Substitutions in a minibinder against a Paenibacillus DUF1642 protein

The target is a DUF1642 domain-containing protein from Paenibacillus.

Target sequence: MSNVNKPVIPAEVADAIEELRTLRRGEATNRDILLRRERIGNPYYTALISIPYDTLMAALVNGYERELTEEQRKHDILREAYFELLGTEFASGINYTLTTLGVAVSGVNAE

Starting binder sequence: DKEIELLVSYIVAKAQTALLTQDLTKEQKQTIRQLLKKMKDKEEKGTLTFEEIAKIAKELAKIINSN

All structures and effects on binding described here come from computation rather than measurement.

What happens when L7I and I11T are made together in the binder's first helix? Leu7 rests against the target's Ile94 and Thr97, and Ile11 against its Phe90.

Result: Predicted binding is weaker, so the starting design remains the running best. The candidate cannot be placed on the target reliably, leaving its contacts unknown. A small, polar threonine may be a poor partner for Phe90, but either substitution could be responsible.

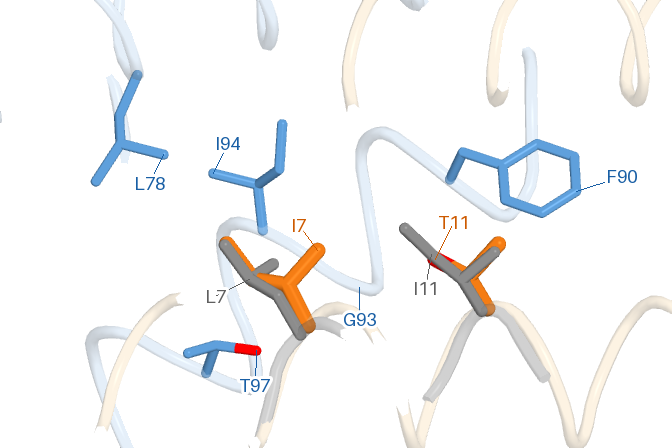
L7I and I11T near Phe90, Ile94 and Thr97, with old side chains in gray, new ones in orange and target residues in blue. In every panel, a dashed line is a polar contact in that particular model; only those that persist from model to model count as bonds in the text.

How does the binder fare with L6A and N65Q? Its Leu6 lies against the target's Thr97, Thr100 and Leu101, while Asn65, in its third helix, meets the target's loop residue Thr88.

Result: The pair is predicted to be neutral and is not kept. Ala6 only grazes Thr97 and Leu101, Gln65 brushes the target's Glu89, and the binder's Glu3 gains contact with target Val103. Neither original side chain seems essential.

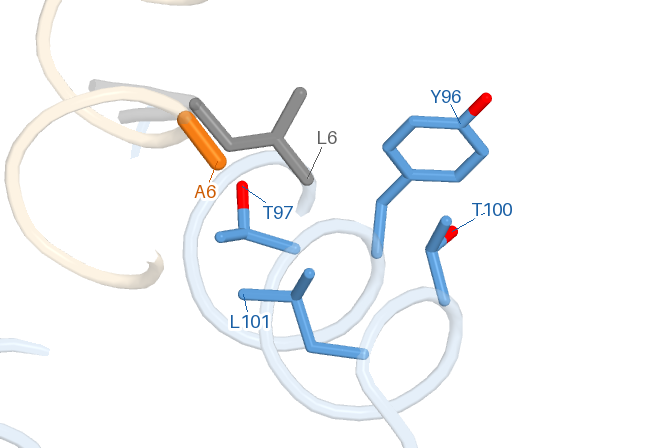
L6A beside the target's Tyr96, Thr97, Thr100 and Leu101.

What does reversing a charge with K14E do? The binder's Lys14, in the first helix, lies against the target's Glu89.

Result: K14E is predicted to strengthen binding, and this candidate becomes the running best. Glu14 touches the target's Phe90 as well as Glu89. The binder's Tyr10 moves its hydrogen bond from the backbone of Glu89 to the side chain, and its Lys58 reaches target Ala81. The added packing may outweigh the cost of bringing two negative charges together, though the contacts offer no clear explanation.

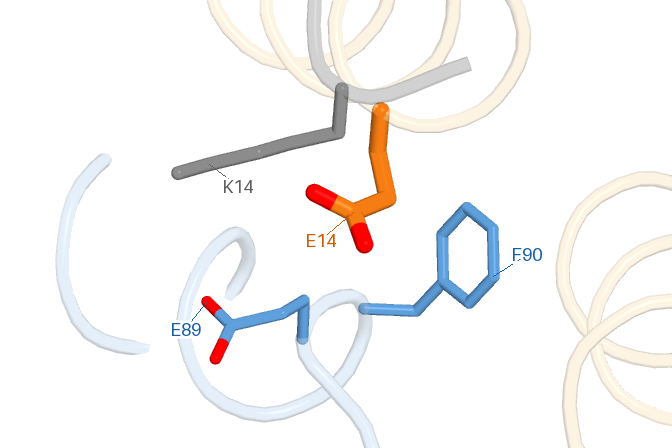
K14E with the target's Glu89 and Phe90.

With Glu14 in place, what is the effect of L7H? It puts a polar ring where the binder's leucine meets target Ile94 and Thr97.

Result: The substitution is predicted to be deleterious and is dropped. His7 keeps Thr97 but exchanges Ile94 for the target's Leu78. Along the same binder helix, Lys2 loses target Leu101, Leu6 loses target Tyr96, and Tyr10 loses its hydrogen bond to target Glu89. In this design, accommodating histidine may unsettle the first helix.

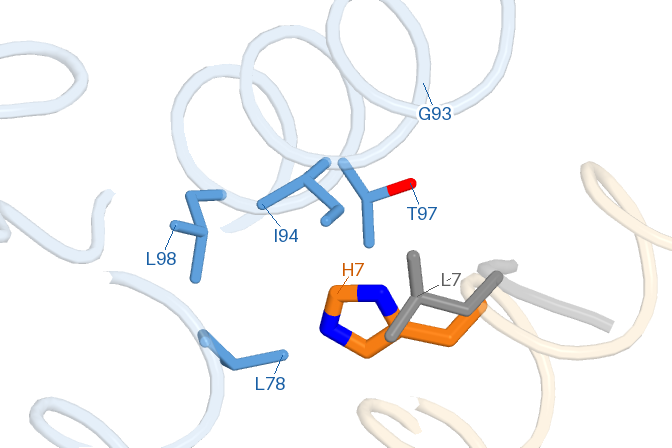
L7H among the target's Leu78, Ile94, Thr97 and Leu98.

What follows from A54E and I64T in the binder's third helix? Ala54 only skims the target's Ile77 and Ala81, and Ile64 sits against its Phe90.

Result: Predicted binding is much weaker, and the running best stands. No dependable model of the complex emerges. Glutamate may be too large for the space at 54, or threonine may cover Phe90 less well than isoleucine; the two effects cannot be separated.

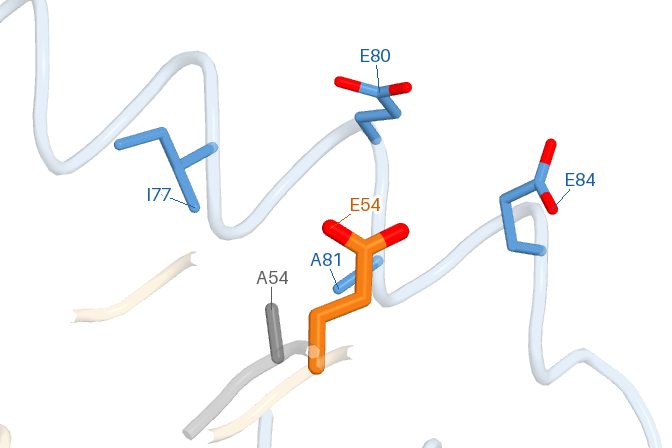
A54E near the target's Ile77, Glu80, Ala81 and Glu84.

What if two binder alanines grow, through A54L and A57H? Ala54 is in light contact with target Ile77 and Ala81, and Ala57, a turn further along, touches target Phe90.

Result: This pair is predicted to weaken binding greatly and is discarded. The binder's placement is again uncertain. Extra bulk might hold the third helix away from the target, and burying a polar histidine beside Phe90 could also be costly.

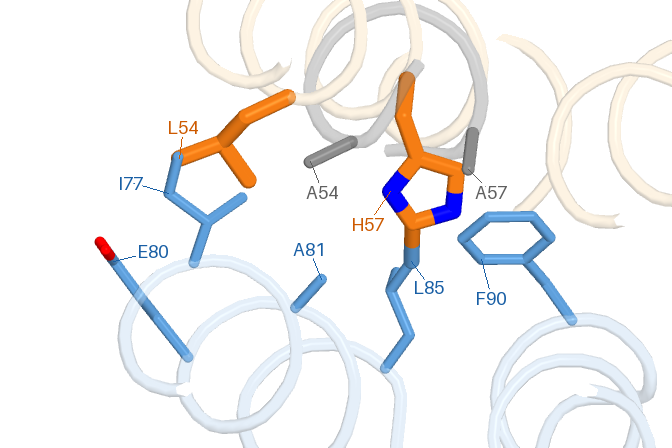
A54L and A57H with the target's Ile77, Ala81, Leu85 and Phe90.

How does K2I affect binding? Lys2, at the beginning of the binder's first helix, leans on the target's Leu101.

Result: K2I is predicted to be strongly deleterious and is not carried forward. No trustworthy bound arrangement is found, so contacts cannot explain the loss. A hydrophobic neighbor on the target is evidently no guarantee that a hydrophobic substitution will suit.

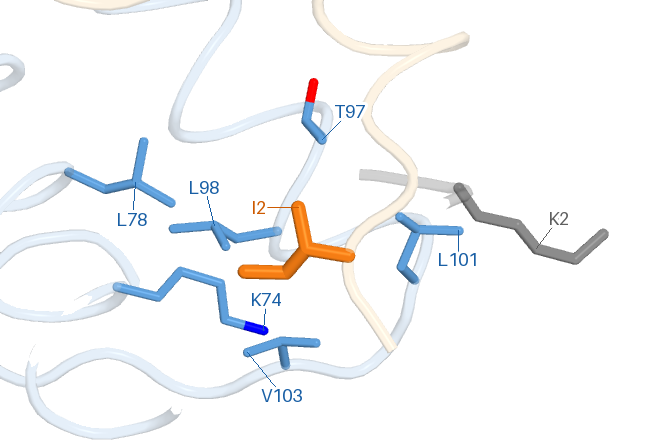
K2I, laid onto the earlier design's pose, near the target's Lys74, Leu101 and Val103.

What comes of enlarging an aromatic ring with Y10W? The binder's Tyr10 hydrogen-bonds to the target's Glu89 and lies over its Gly93 and Tyr96.

Result: Predicted binding is stronger, and Y10W joins K14E in the running best. Trp10 keeps Gly93 and Tyr96, adds the target's Ser92 and hydrogen-bonds to the backbone of Glu89. Glycine leaves a shallow hollow on a helix surface, which the broader indole probably covers more fully while still offering a hydrogen-bond donor.

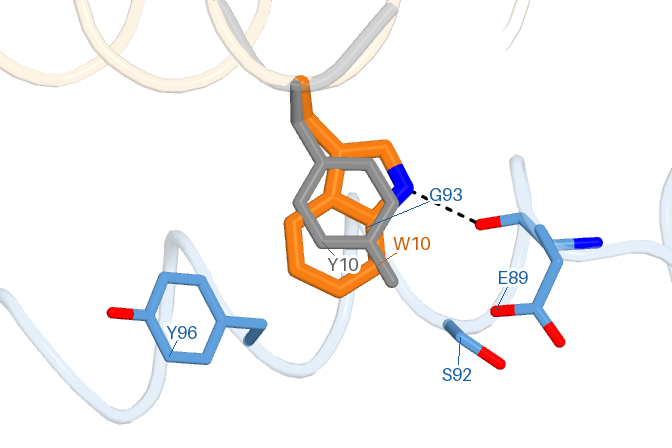
Y10W with the target's Glu89, Ser92, Gly93 and Tyr96.

What does A57L do on its own? The binder's Ala57 presents just a methyl group to the target's Phe90.

Result: It is predicted to weaken binding sharply, leaving the running best unchanged. Leu57 reaches the target's Leu85 and Ile94 as well as Phe90, but the binder's Ile11 loses Phe90 and its Lys58 loses Leu85. The branched side chain may win its contacts by displacing those of its neighbors.

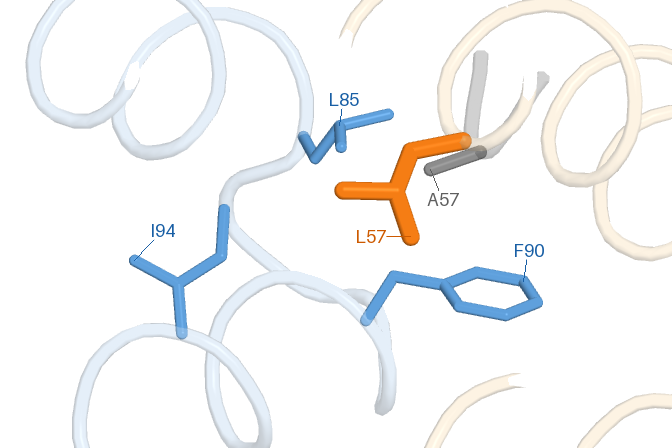
A57L beside the target's Leu85, Phe90 and Ile94.

How does a candidate with E14K and A61F compare? The binder's Glu14 touches target Glu89 and Phe90, and its Ala61 meets Phe90 from the third helix.

Result: Predicted binding is far weaker, and neither substitution is kept. The complex is too uncertain for contacts to be read. A phenyl ring at 61 could crowd Phe90, although the return to lysine at 14 may contribute.

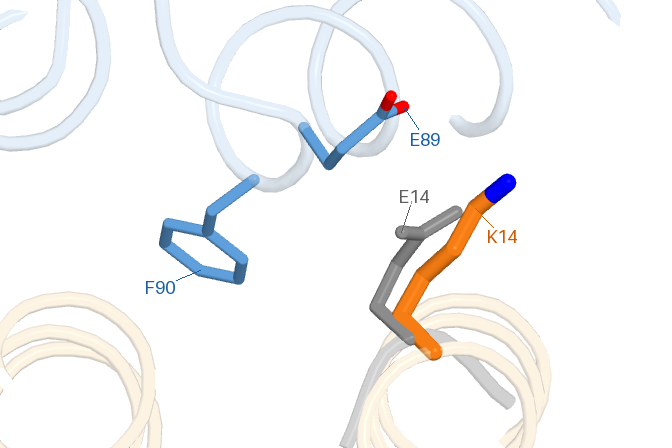
E14K near the target's Glu89 and Phe90.

What happens with F50I and A57M, both in the binder's third helix? Phe50 rests on the target's Lys74, Ile77 and Leu78, and Ala57 on its Phe90.

Result: Together they are predicted to be beneficial, and both enter the running best. Ile50 keeps the partners that phenylalanine had, while Met57 spans the target's Leu85, Phe90 and Ile94. Elsewhere, binder Asp1 gains a salt bridge to target Lys74, binder Glu3 a hydrogen bond to target His75, and binder Leu7 contact with target Leu78. Flexible, unbranched methionine may fit where leucine disturbed its neighbors, and the smaller residue at 50 may let the first helix settle closer. Neither substitution can be credited alone.

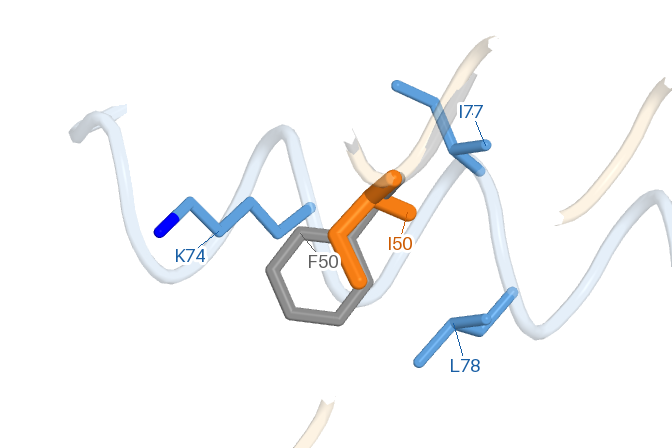
F50I with the target's Lys74, Ile77 and Leu78.

What does L7H do in a binder carrying Trp10, Ile50 and Met57? Leu7 now contacts the target's Leu78, Ile94 and Thr97.

Result: Here it is predicted to be neutral, and the running best keeps leucine. His7 touches Leu78 and Thr97 but not Ile94. The binder's Asp1 loses its salt bridge, and its Glu3 loses both the hydrogen bond to target His75 and a potentially repulsive approach to target Glu71. Since histidine was unfavorable earlier, its cost seems to depend on the surroundings; perhaps Met57 now covers Ile94 well enough.

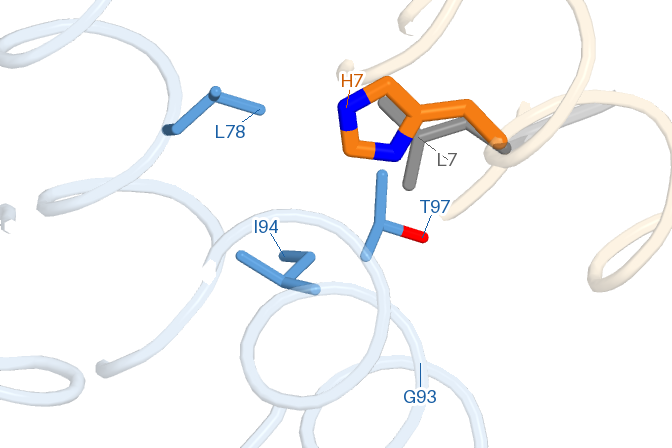
L7H beside the target's Leu78, Gly93, Ile94 and Thr97.

What is the effect of pairing L6G with E14K? The binder's Leu6 covers target Thr97, Thr100 and Leu101, and its Glu14 adjoins target Phe90 and the similarly charged Glu89.

Result: Predicted binding is about the same, so the pair is not adopted. Gly6 makes only faint contact with Thr97, while Lys14 keeps both neighbors and forms a salt bridge with Glu89. The binder's Trp10 gains packing against Glu89 and Phe90 but loses its backbone hydrogen bond, and its Glu3 loses target His75 and Leu101. Gains and losses may cancel, and the earlier advantage of glutamate at 14 is not apparent in this setting.

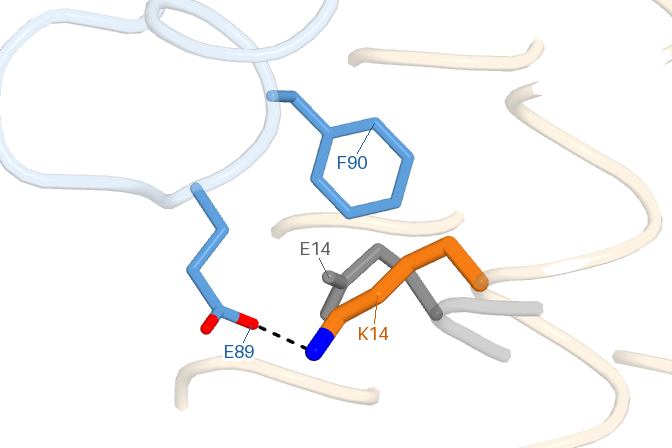
E14K with the target's Glu89 and Phe90.

How do E3I and L7Y fare together? The binder's Glu3 hydrogen-bonds to the target's His75, touches its Leu101 and sits near its Glu71; binder Leu7 meets target Leu78, Ile94 and Thr97.

Result: The combination is predicted to be highly deleterious and is set aside. Ile3 retains only Leu101, while Tyr7 has the same partners as leucine. The binder's Asp1 loses its salt bridge, its Leu6 loses target Thr100, and its Ile11 loses target Phe90. Tyrosine's bulk may shift the first helix, though removing the polar side chain at 3 could matter too.

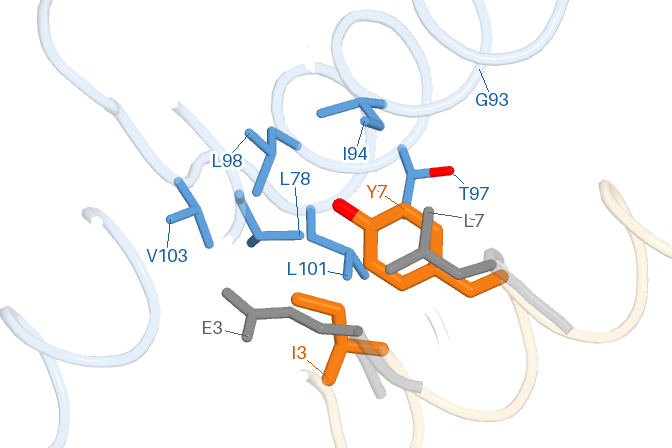
E3I and L7Y among the target's Leu78, Ile94, Thr97 and Leu101.

What does L6G do alone? It removes the binder side chain that lies across target Thr97, Thr100 and Leu101.

Result: Predicted binding is essentially unchanged, and Leu6 stays. Gly6 just brushes Thr97, with no contacts changing elsewhere. In keeping with the alanine candidate, this suggests that leucine's packing here contributes little.

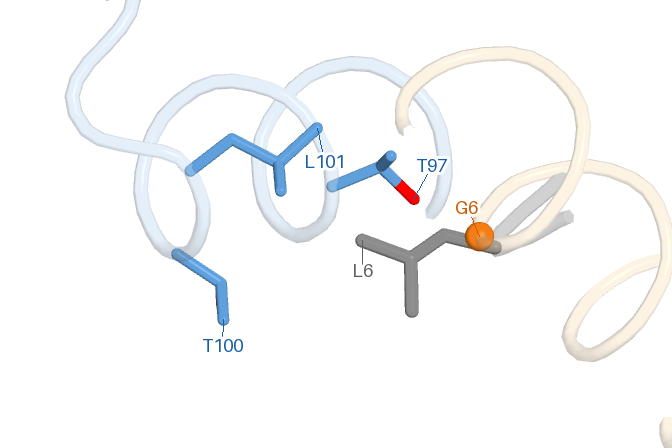
L6G beside the target's Thr97, Thr100 and Leu101.

What if L6G and L7H replace both adjacent binder leucines? Leu6 touches the target's Thr97, Thr100 and Leu101, and Leu7 its Leu78, Ile94 and Thr97.

Result: The double substitution is predicted to be neutral, and the running best is retained. Gly6 grazes Thr97, and His7 sits against Leu78 and Thr97. The binder's Glu3 loses its hydrogen bond to target His75, while its Lys58 gains a salt bridge to target Glu80. The rest of the interface appears able to hold without these leucines.

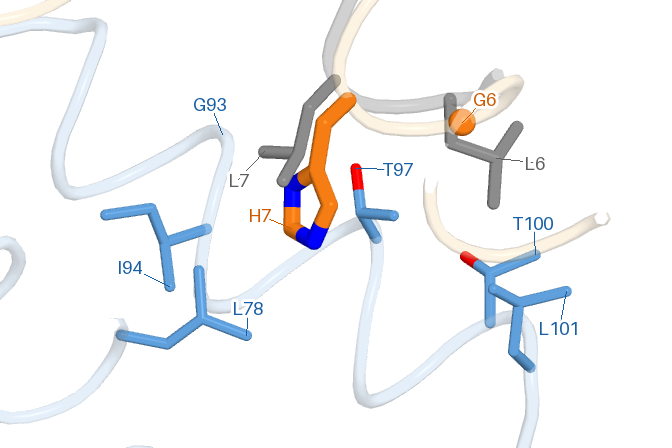
L6G and L7H near the target's Leu78, Ile94, Thr97, Thr100 and Leu101.

How does an aromatic ring do at position 57, through M57F? The binder's Met57 lies against the target's Leu85, Phe90 and Ile94.

Result: M57F is predicted to weaken binding, so methionine stays. Phe57 touches the same residues, but the binder's Ile11 loses Phe90, as it did with Leu57. The site probably accommodates a slender, flexible chain more easily than a branch or a rigid ring.

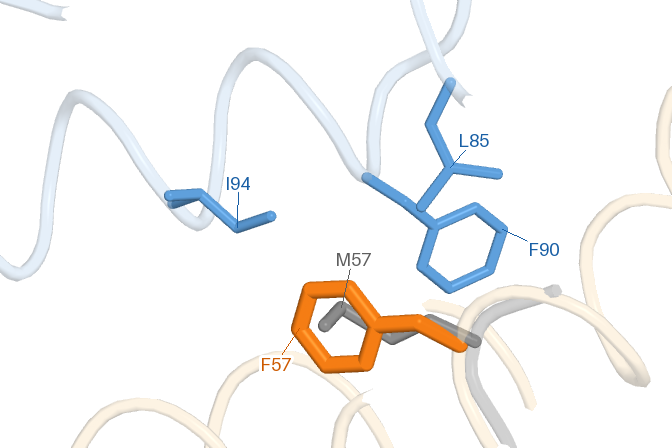
M57F with the target's Leu85, Phe90 and Ile94.

What comes of removing a charge with E51Q? Glu51, in the binder's third helix, forms a salt bridge with the target's Arg73 and touches its Ile77.

Result: E51Q is predicted to be neutral and is not taken up. Gln51 keeps Ile77 but loses the salt bridge. That charge pair may be worth little, as is common when water competes for both partners.

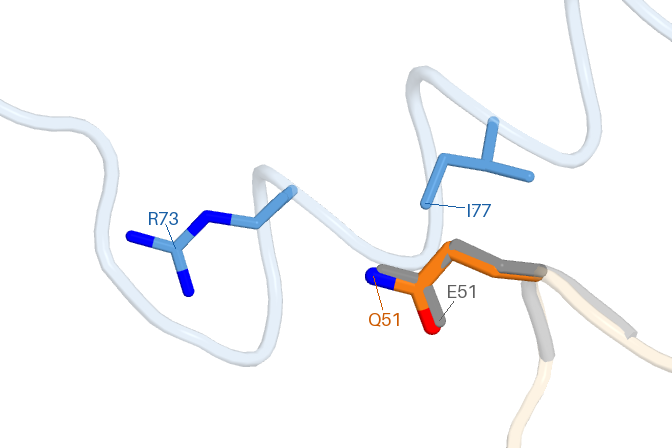
E51Q beside the target's Arg73 and Ile77.

The best design overall carries Y10W, K14E, F50I and A57M. Its predicted binding is far stronger than that of the starting design, and its interface is modelled with confidence.

Final binder sequence: DKEIELLVSWIVAEAQTALLTQDLTKEQKQTIRQLLKKMKDKEEKGTLTIEEIAKIMKELAKIINSN

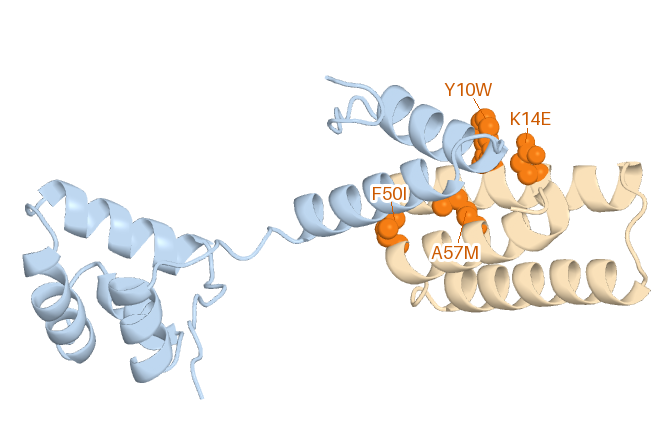
The whole final complex, with the target in pale blue, the binder in pale orange and the side chains that differ from the start as orange spheres.

What does this target want from a binder? The predictions favor two helices fitted closely around the target's Phe90 and the nearby Leu85 and Ile94. The binder's Ile11, Met57, Leu60, Ala61 and Ile64 give Phe90 a hydrophobic surround. Flexible methionine at 57 is favored in combination with isoleucine at 50, which meets target Lys74, Ile77 and Leu78. At binder position 10, the preference is for tryptophan, a broad ring that covers target Gly93 and can donate a hydrogen bond.

Binder position 6 and the charge at 51 appear forgiving, whereas the predicted advantages of Glu14 over lysine and Leu7 over histidine depend on the rest of the design. The predictions argue against isoleucine in place of the binder's Lys2, and against leucine or phenylalanine at 57. Less firmly, because these substitutions came in pairs, they discourage enlarging Ala54 or Ala61, putting polar residues at 11, 57 or 64, and combining Ile3 with Tyr7. Throughout, they favor side chains that fit without pulling the binder's Ile11 away from the target's Phe90.